# Design review: a minibinder for an Fe2OG dioxygenase domain-containing protein

The target was an Fe2OG dioxygenase domain-containing protein from Cyanobacteriota.

Target sequence: MPIDTWFPLAVSRNLLTPDPALHERMVAQIFQWRGDLWANPSGESAWTGDMNGVALVHEHPDFAWLRSQVEVEALQFCQALGFQTEALQLWIQRSWPVVSEPGQSIGAHHHPNAHLSAIYYLNGSGDPELGALRIFDDRPRNELVPGLAVGYGEVIAEEAALNQAWIDYPPQAGLLLLFPASTRHGVTENLTDLTRLSVSFDLYLTARSATELAPEYLAPPVNRWSPIQLR

Starting binder, 76 residues: MKYFKFIKKLPSGLLKYAAEDKKGKIYKLFIQEKPKYYAVVVLLPNGERVKARVPNTPDGLEIAQEVGEEIVEKYL

Structure prediction before any mutation:
């Protein structure tokens, strides 16, 4: 039966190969930032730098290469989505390390204050047990009856490509993923003795100039925003 | 244990088991002792995870194993 599919979610993936010495410095720096803190906000949650004062990783010299890769991939992703990137300014809003020890996870969420999310894996060999990025389908258009497409061993078939409730991206060293920041996602529980290491980025889009505001909701460049002074 | 076979105990103390259905699909069971409970996770072939907690009592490990068996039984 011919079936057309429309309106896909776009996720960019690229497998990078950092210099091994640089990789080791990134790993060491992440552990230095975490120090003795193991969890956030509980023992079952992964440690994330953004909740611990480490939110500008891209400004650190040892992450300059990773920053440059994310900048290139973000421009290419926007072009692949069909945008004329010459009319846009892309910004790195935040970047932070994530450390998931055995038994830790990150619950489902999205990033309401960003436009693109990027995730770079420092380690992993494609094993989802280490803690996969899980991307959720928030618009189960084909379930027909609410909840019908859910549940292993229930009504939905084991291989149902048109009714997937989620997609997993297992950790793989060097893997860089980009996706719209509105995408609901989490990190599955680490069921190994290994530590899962990644770096996350929040990216933002603005107009190129404060005087060229189109469409209506495209903000002016962030460096043109005026702070309100607090007394 | 009726369905799960013990695979190994990791250095952290995490216990790993596996079971296979008639179609060759693999189910995994993970049990970890925490300060107040045993954490039980059954990993289904589609990536779905079924979780439970068992009180950290002297019989808690045996009960955690039985919980894992009960979870997987409906699929085997």
């Amino acid at each position: 039966m011919p079936i057309d599919t429309w309106f896909p979610l776009a996720v960019s993936r690229n497998l990078l190969t950092p210099d091994p010495a640089l990789h080791e410095r990134m790993v060491a720096q992440i552990f230095q930032w975490r120090g003795d803190l193991w969890a956030n906000p509980s023992g079952e949650s992964a440690w994330t730098g953004d909740m611990n004062g480490v939110a500008l990783v891209h400004e650190h010299p040892d992450f300059a290469w990773l920053r440059s890769q994310v900048e290139v991939e973000a421009l290419q992703f926007c072009q692949a989505l069909g945008f004329q990137t010459e009319a846009l300014q892309l910004w790195i809003q935040r970047s932070w390390p994530v450390v998931s020890e055995p038994g830790q996870s990150i619950g489902a969420h999205h990033h309401p204050n960003a436009h693109l999310s990027a995730i770079y894996y420092l380690n992993g060999s494609g094993d989802p047990e280490l803690g996969a990025l899980r991307i959720f389908d928030d618009r189960p258009r084909n379930e027909l009856v609410p909840g019908l497409a859910v549940g292993y061993g229930e009504v939905i078939a084991e291989e149902a490509a048109l009714n997937q409730a989620w997609i997993d991206y297992p950790p793989q060293a060097g893997l860089l993923l980009l996706f719209p920041a509105s995408t609901r996602h989490g990190v599955t529980e680490n069921l190994t003795d290994l530590t899962r290491l990644s770096v996350s980025f929040d990216l933002y889009l603005t107009a190129r100039s404060a005087t060229e505001l189109a469409p209506e909701y495209l903000a002016p460049p962030v460096n043109r925003w005026s702070p309100i002074q607090l007394r | 244990m009726k369905y799960f076979k013990f695979i190994k105990k990791l250095p952290s103390g995490l216990l790993k088991y596996a079971a296979e259905d008639k179609k060759g699909k693999i189910y995994k069971l993970f049990i970890q002792e925490k300060p107040k409970y045993y954490a039980v996770v059954v990993l289904l072939p589609n990536g779905e995870r079924v979780k439970a907690r068992v009180p950290n009592t002297p019989d808690g490990l045996e009960i955690a194993q039985e919980v894992g068996e009960e979870i997987v039984e409906k699929y085997l």

All structures and binding outcomes here were computed predictions, and none was measured in an experiment.

## The contacts near target D193 and Y152

The first variant, P11->T, changed a binder loop proline that only grazed target D193. Binding-wise, it was predicted to be essentially unchanged. T11 packed against D193 and hydrogen-bonded to it through both backbone and side chain, and binder S12 reached target P102. However, binder F30 lost its packing with target E129, as did binder V41 with target L191. The gains and losses may have cancelled, and the starting design remained the baseline.

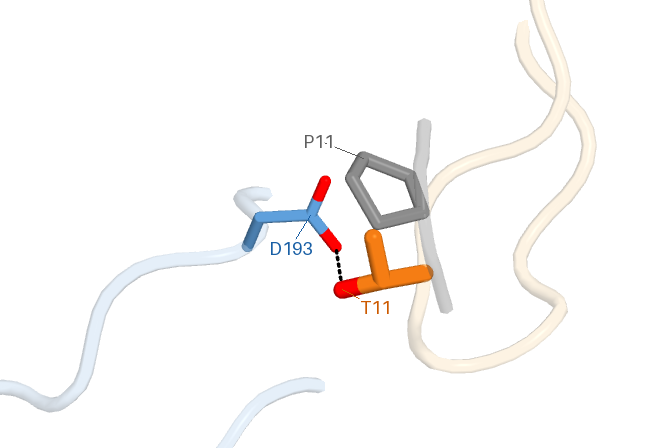
P11->T beside target D193, with the old side chain in gray, the new one in orange and the target in blue. These views use one predicted model apiece and draw its polar contacts as dashes; the discussion ignores those that don't recur across predictions.

E48->K reversed a charge on binder strand 5, where the glutamate had hydrogen-bonded to the backbone of target Y152 and rested against target W166. The mutation was predicted to impair binding severely and was dropped. The variant could not be placed reliably on the target, so its contacts were unknown. A carboxylate can accept a hydrogen bond from a backbone amide and lysine's side chain cannot, which may explain the loss.

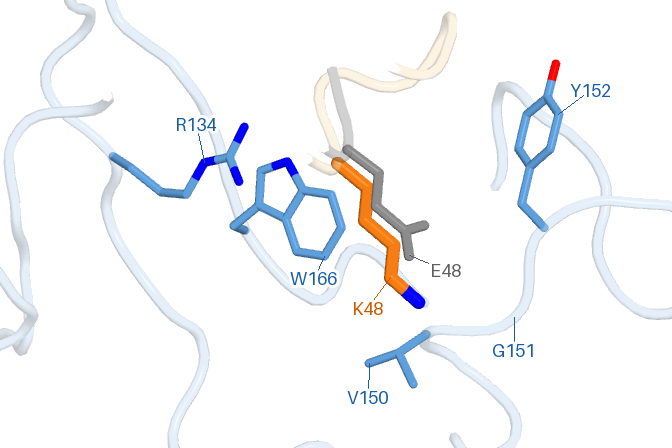
E48->K with target R134, V150, G151, Y152 and W166.

## The sheet facing target E129 and L191, and its flanks

L10->N + F30->M + L43->M altered three hydrophobic binder residues. L10 had lain against target T192 and D193, F30 had covered target E129 and L191, and L43 had just reached E129. The combination was expected to leave the binder holding the target far less tightly, and it was set aside. No dependable bound structure emerged. Reduced or reshaped nonpolar packing was a plausible cause, but the effects of the individual mutations could not be separated.

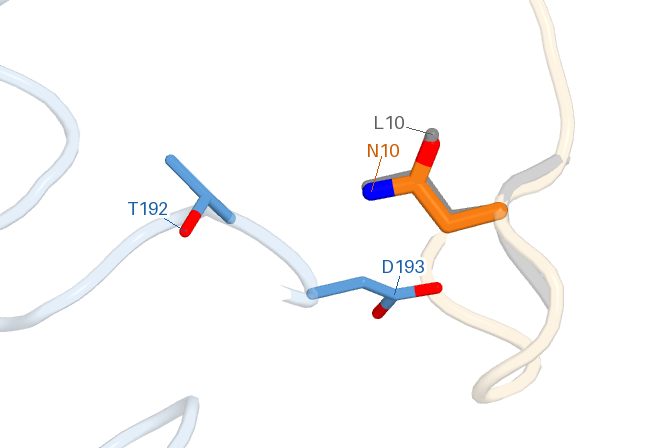
L10->N near target T192 and D193, with the variant laid onto the baseline's pose.

V41->I enlarged a residue on binder strand 4 that had touched target L191. The variant's predicted affinity rose above the baseline's. I41 packed against target E189 instead, binder R49 gained a salt bridge to E189, and binder S12 met target P102, although binder F30 lost contact with target E129. The extra carbon may have filled the space beside E189 while keeping the branched shape that suits a strand. This variant became the baseline.

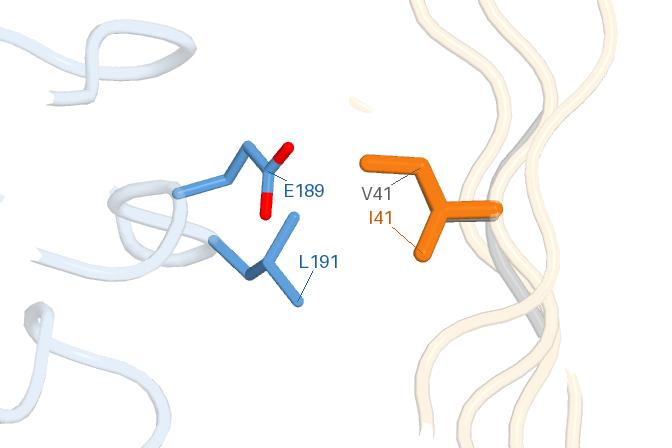
V41->I with target E189 and L191.

K28->H replaced a lysine on binder strand 3 that had packed against target E129 and formed a salt bridge with it. When binding was modelled, the mutation hurt it, so K28 stayed. H28 made only glancing contact with E129. Being shorter and mostly uncharged at neutral pH, histidine was probably a poor substitute for lysine's particular combination of reach and charge.

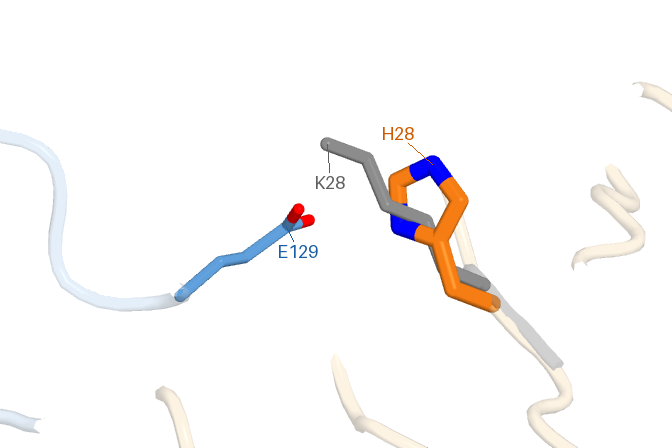
K28->H opposite target E129.

P11->K + L14->I + K34->Y changed a binder loop and strands 2 and 3. In the baseline, P11 rested on target D193 and L14 on target L191, while K34 brushed target E44 and G103. Binding-wise, the variant was predicted to be improved, and all three mutations were carried forward. The backbones of binder K11 and S12 hydrogen-bonded to D193, I14 packed against target P102, and Y34 lay against E44. Removing proline frees a backbone amide, and tyrosine offers a broad packing surface. Either could have helped, but no single mutation could be credited.

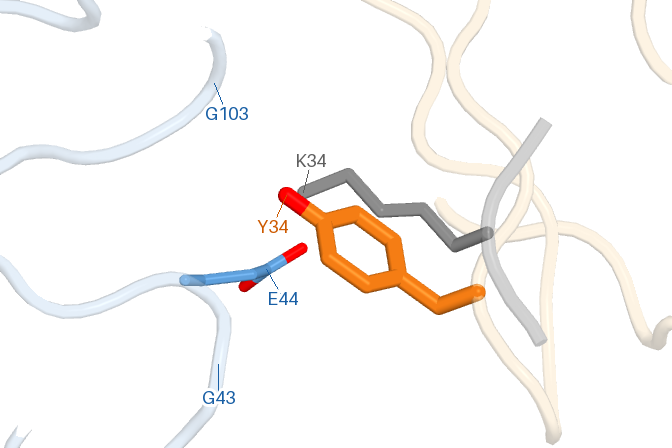
K34->Y with target G43, E44 and G103.

K28->R kept a positive charge where the binder's lysine formed a salt bridge with target E129. It was predicted to impair binding and was not kept. R28 made the same salt bridge, so the contacts did not explain the result. Taken with the histidine variant, it suggested a preference for lysine's size and shape as well as its charge.

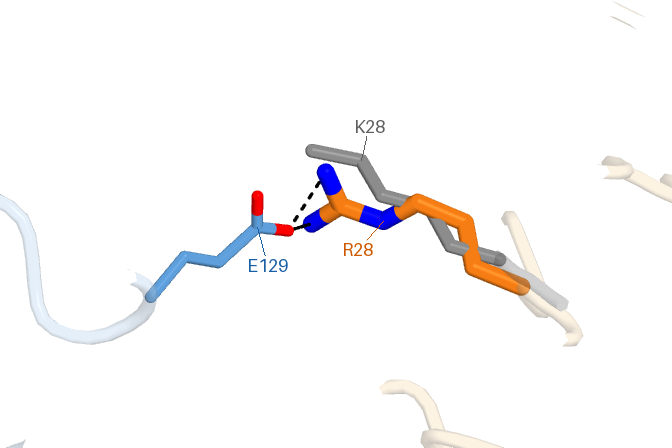
K28->R opposite target E129.

## The acidic surface around target E189, E158, E129 and E44

K11->N + R49->T + Y75->I spanned a binder loop, strand 5 and the helix. K11 had engaged target D193, and Y75 had leaned on target Y152. R49 had hydrogen-bonded to target T188 and the backbones of target P128 and E189, formed a salt bridge with E189, and packed along T188, E189 and L191. These mutations were expected to leave the binder much more loosely bound, and they were discarded.

N11 preserved the D193 contacts, but T49 reached only E189, and I75 had no stable partner. Binder Y27, Y37 and I41 also lost contacts, while new ones appeared, including a salt bridge from binder K23 to target E154. Loss of the arginine's network was a likely contributor, although this variant did not isolate it.

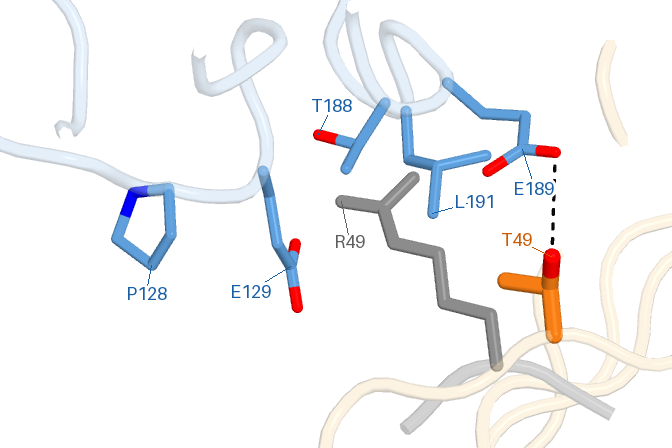
R49->T with target P128, E129, T188, E189 and L191.

K25->L + E48->K + R53->E changed three binder charges. K25 had paired with target E158, E48 had hydrogen-bonded to the backbone of target Y152, and R53 had paired with target E44. The variant's computed affinity sank far below that of the baseline, which was retained. The binder shifted on the target, L25 and E53 made no lasting contacts, and K48 bonded to the backbone of target E158 instead. Binder I14, Y27 and Y37 lost contacts too. Since E48->K alone had been very damaging in the predictions, it could have accounted for much of this result.

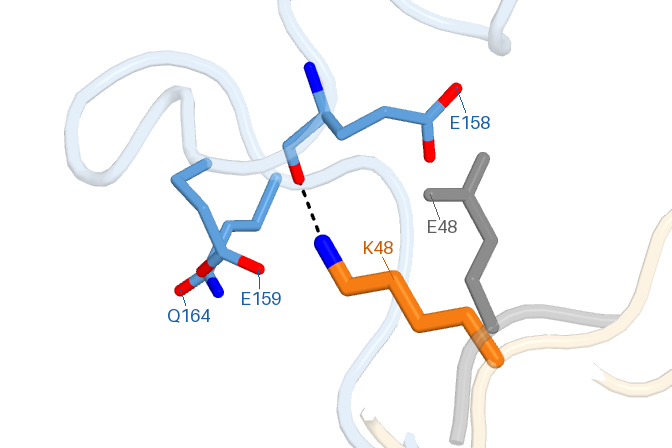
E48->K near target E158, E159 and Q164, with the baseline binder laid onto the variant's pose.

K16->R lengthened a side chain on binder strand 2 that scarcely reached target E129 in the baseline. In the computed evaluation, it neither helped nor hurt binding appreciably, and K16 was kept. R16 did form a salt bridge with E129. That may have added little because binder K28 already paired with the same glutamate.

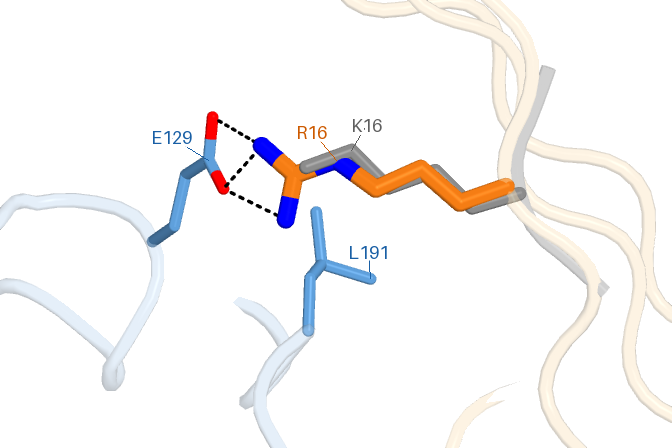
K16->R with target E129 and L191.

F30->K put a charge on binder strand 3, where the aromatic ring had sat against target L191. Binding-wise, the variant was predicted to be badly impaired, and it was dropped. Its position on the target was too uncertain to assign contacts. Despite the acidic residues nearby, this spot probably needed a nonpolar partner for L191, and burying a lysine there would carry the cost of stripping water from its charge.

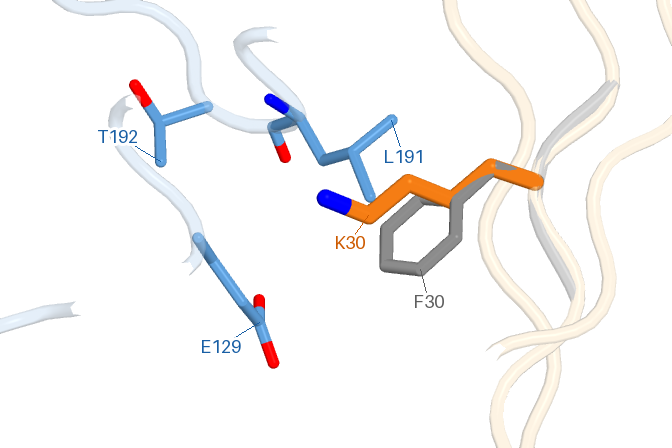
F30->K near target E129, L191 and T192, with the variant laid onto the baseline's pose.

R53->S shortened a residue on binder strand 5 that had formed a salt bridge with target E44. It was predicted to make little difference to binding, and the baseline stood. S53 had no consistent contact with the target. The bridge therefore appeared dispensable, perhaps because ion pairs exposed to water often contribute little.

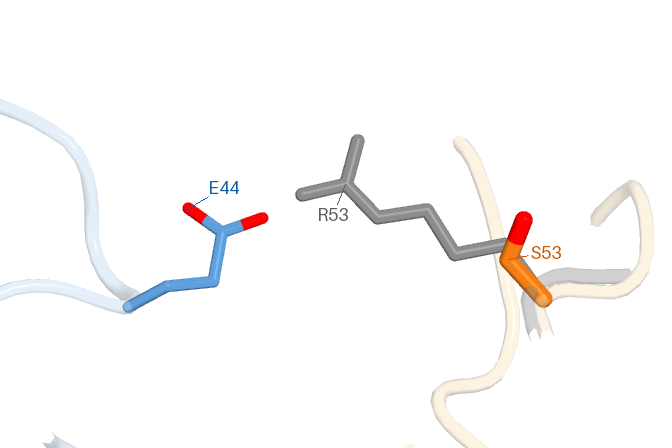
R53->S opposite target E44.

## The loops around target T188 and P102

R49->H replaced only the binder arginine that engaged target P128, T188, E189 and L191, and that sat close to the like charge of target R134. As modelled, it left the binder gripping the target far less tightly, and it was not adopted. H49 kept just the L191 packing, while binder Y27 and E48 lost their contacts with target Y152. Histidine seemed too short to sustain the polar network, and any relief from charge repulsion apparently did not compensate.

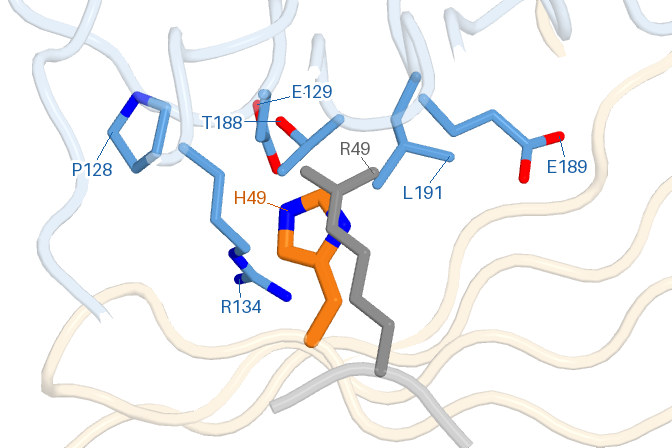
R49->H with target P128, E129, R134, T188, E189 and L191.

S12->Y brought a large ring into the binder loop, where serine had touched target P102 and made a backbone hydrogen bond to target D193. The variant's predicted affinity fell far below the baseline's, so S12 stayed. Y12 packed against target E101 and P102 but lacked the D193 bond, and binder R49 lost its bond to the backbone of target P128. Binder K8 and K11 gained interactions with D193. The added bulk may have resettled the loop at the expense of the fit nearby.

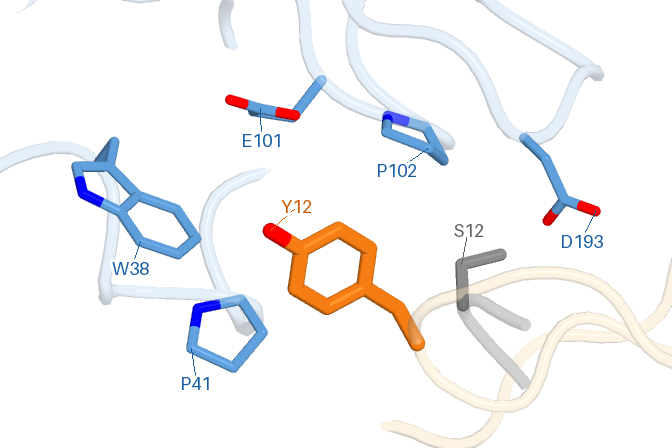
S12->Y with target W38, P41, E101, P102 and D193.

R49->F placed a nonpolar ring where the binder's arginine had both hydrogen-bonded and packed, between target P128 and the target loop carrying T188, E189 and L191. When binding was modelled, the mutation hurt it, and R49 was retained. F49 packed against target R134, T188, E189 and L191 without the hydrogen bonds or salt bridge, and binder Y34 picked up target G43. The predicted loss was smaller than with histidine, suggesting that broad packing supplied part of arginine's contribution and polar bonds supplied more on top.

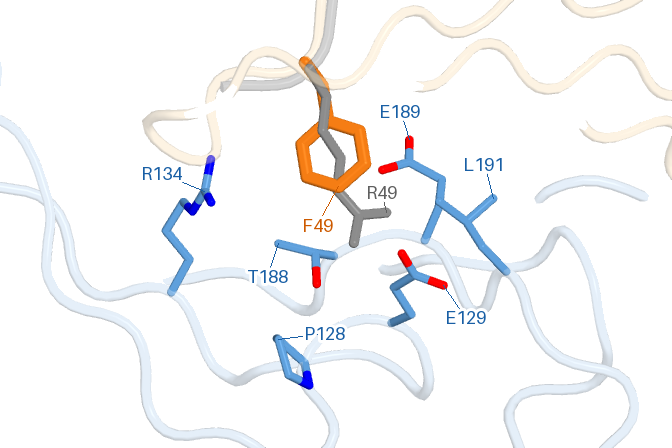
R49->F with target P128, E129, R134, T188, E189 and L191.

## The sheet facing target G103 and E44

Q32->L exchanged a polar residue for a hydrophobic one on binder strand 3, where glutamine had only skimmed target P102 and G103. Binding-wise, the variant was predicted to be improved, and it became the baseline. L32 settled against G103, and binder I41 added contact with target L191. Glycine leaves its backbone accessible, and leucine probably covered that surface without the cost of dehydrating a side-chain amide.

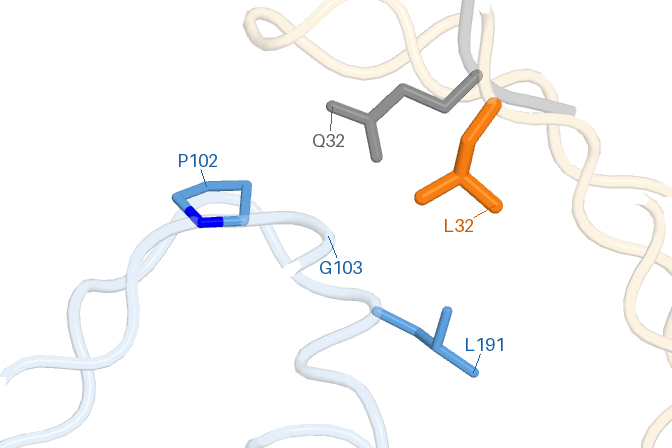
Q32->L with target P102, G103 and L191.

A39->K introduced a long, charged side chain on binder strand 4, where alanine had made no persistent target contact. It was predicted to improve binding and was carried forward. K39 formed salt bridges with target E44 and E189. Lysine seemed to suit the position because it reached acidic residues on separate target loops without giving up an existing contact.

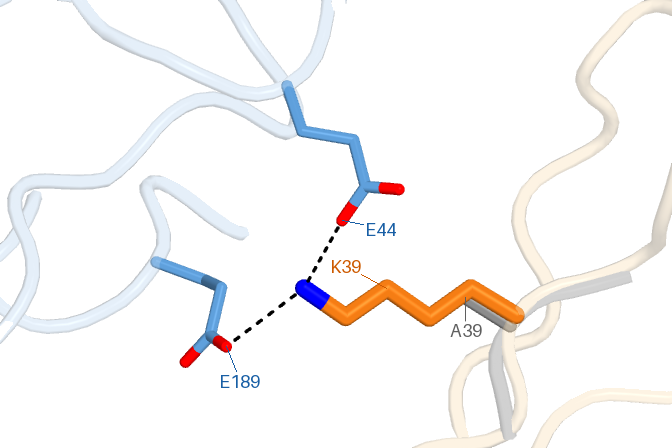
A39->K with target E44 and E189.

## The whole interface

The best design combined P11->K + L14->I + Q32->L + K34->Y + A39->K + V41->I and was predicted to bind far better than the starting design.

Final sequence: MKYFKFIKKLKSGILKYAAEDKKGKIYKLFILEYPKYYKVIVLLPNGERVKARVPNTPDGLEIAQEVGEEIVEKYL

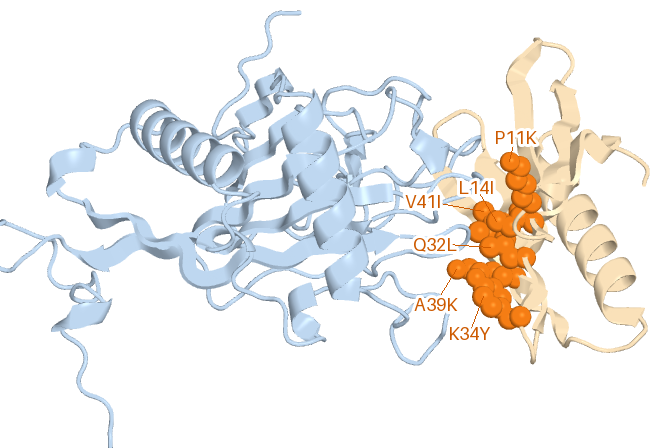
The final complex, with the target in pale blue, the binder in pale orange and the side chains that differ from the start as orange spheres.

The predictions favored a binder built around R49, E48 and F30. Arginine at position 49 supplied both polar bonds and packing around target T188 and E189. Glutamate at 48 bonded to the backbone of target Y152, and phenylalanine at 30 gave target L191 a nonpolar partner. The predictions also preferred lysine at binder position 28, facing target E129, and a small serine at position 12, beside target P102 and D193. Binder Y27, L44, P45, N46 and Y75 surrounded target Y152, but none was tested alone.

Predicted gains came from well-fitted hydrophobic side chains at binder positions 32 and 41, and from a lysine at 39 that reached both target E44 and E189. Binder K11, I14 and Y34 were supported only as a group.

The predictions argued against lysine at binder positions 30 and 48, a bulky ring at 12, and every replacement tried for K28 or R49. They also gave little support for judging a design by its salt bridges alone: adding one at binder position 16 or removing one at 53 left expected binding about level.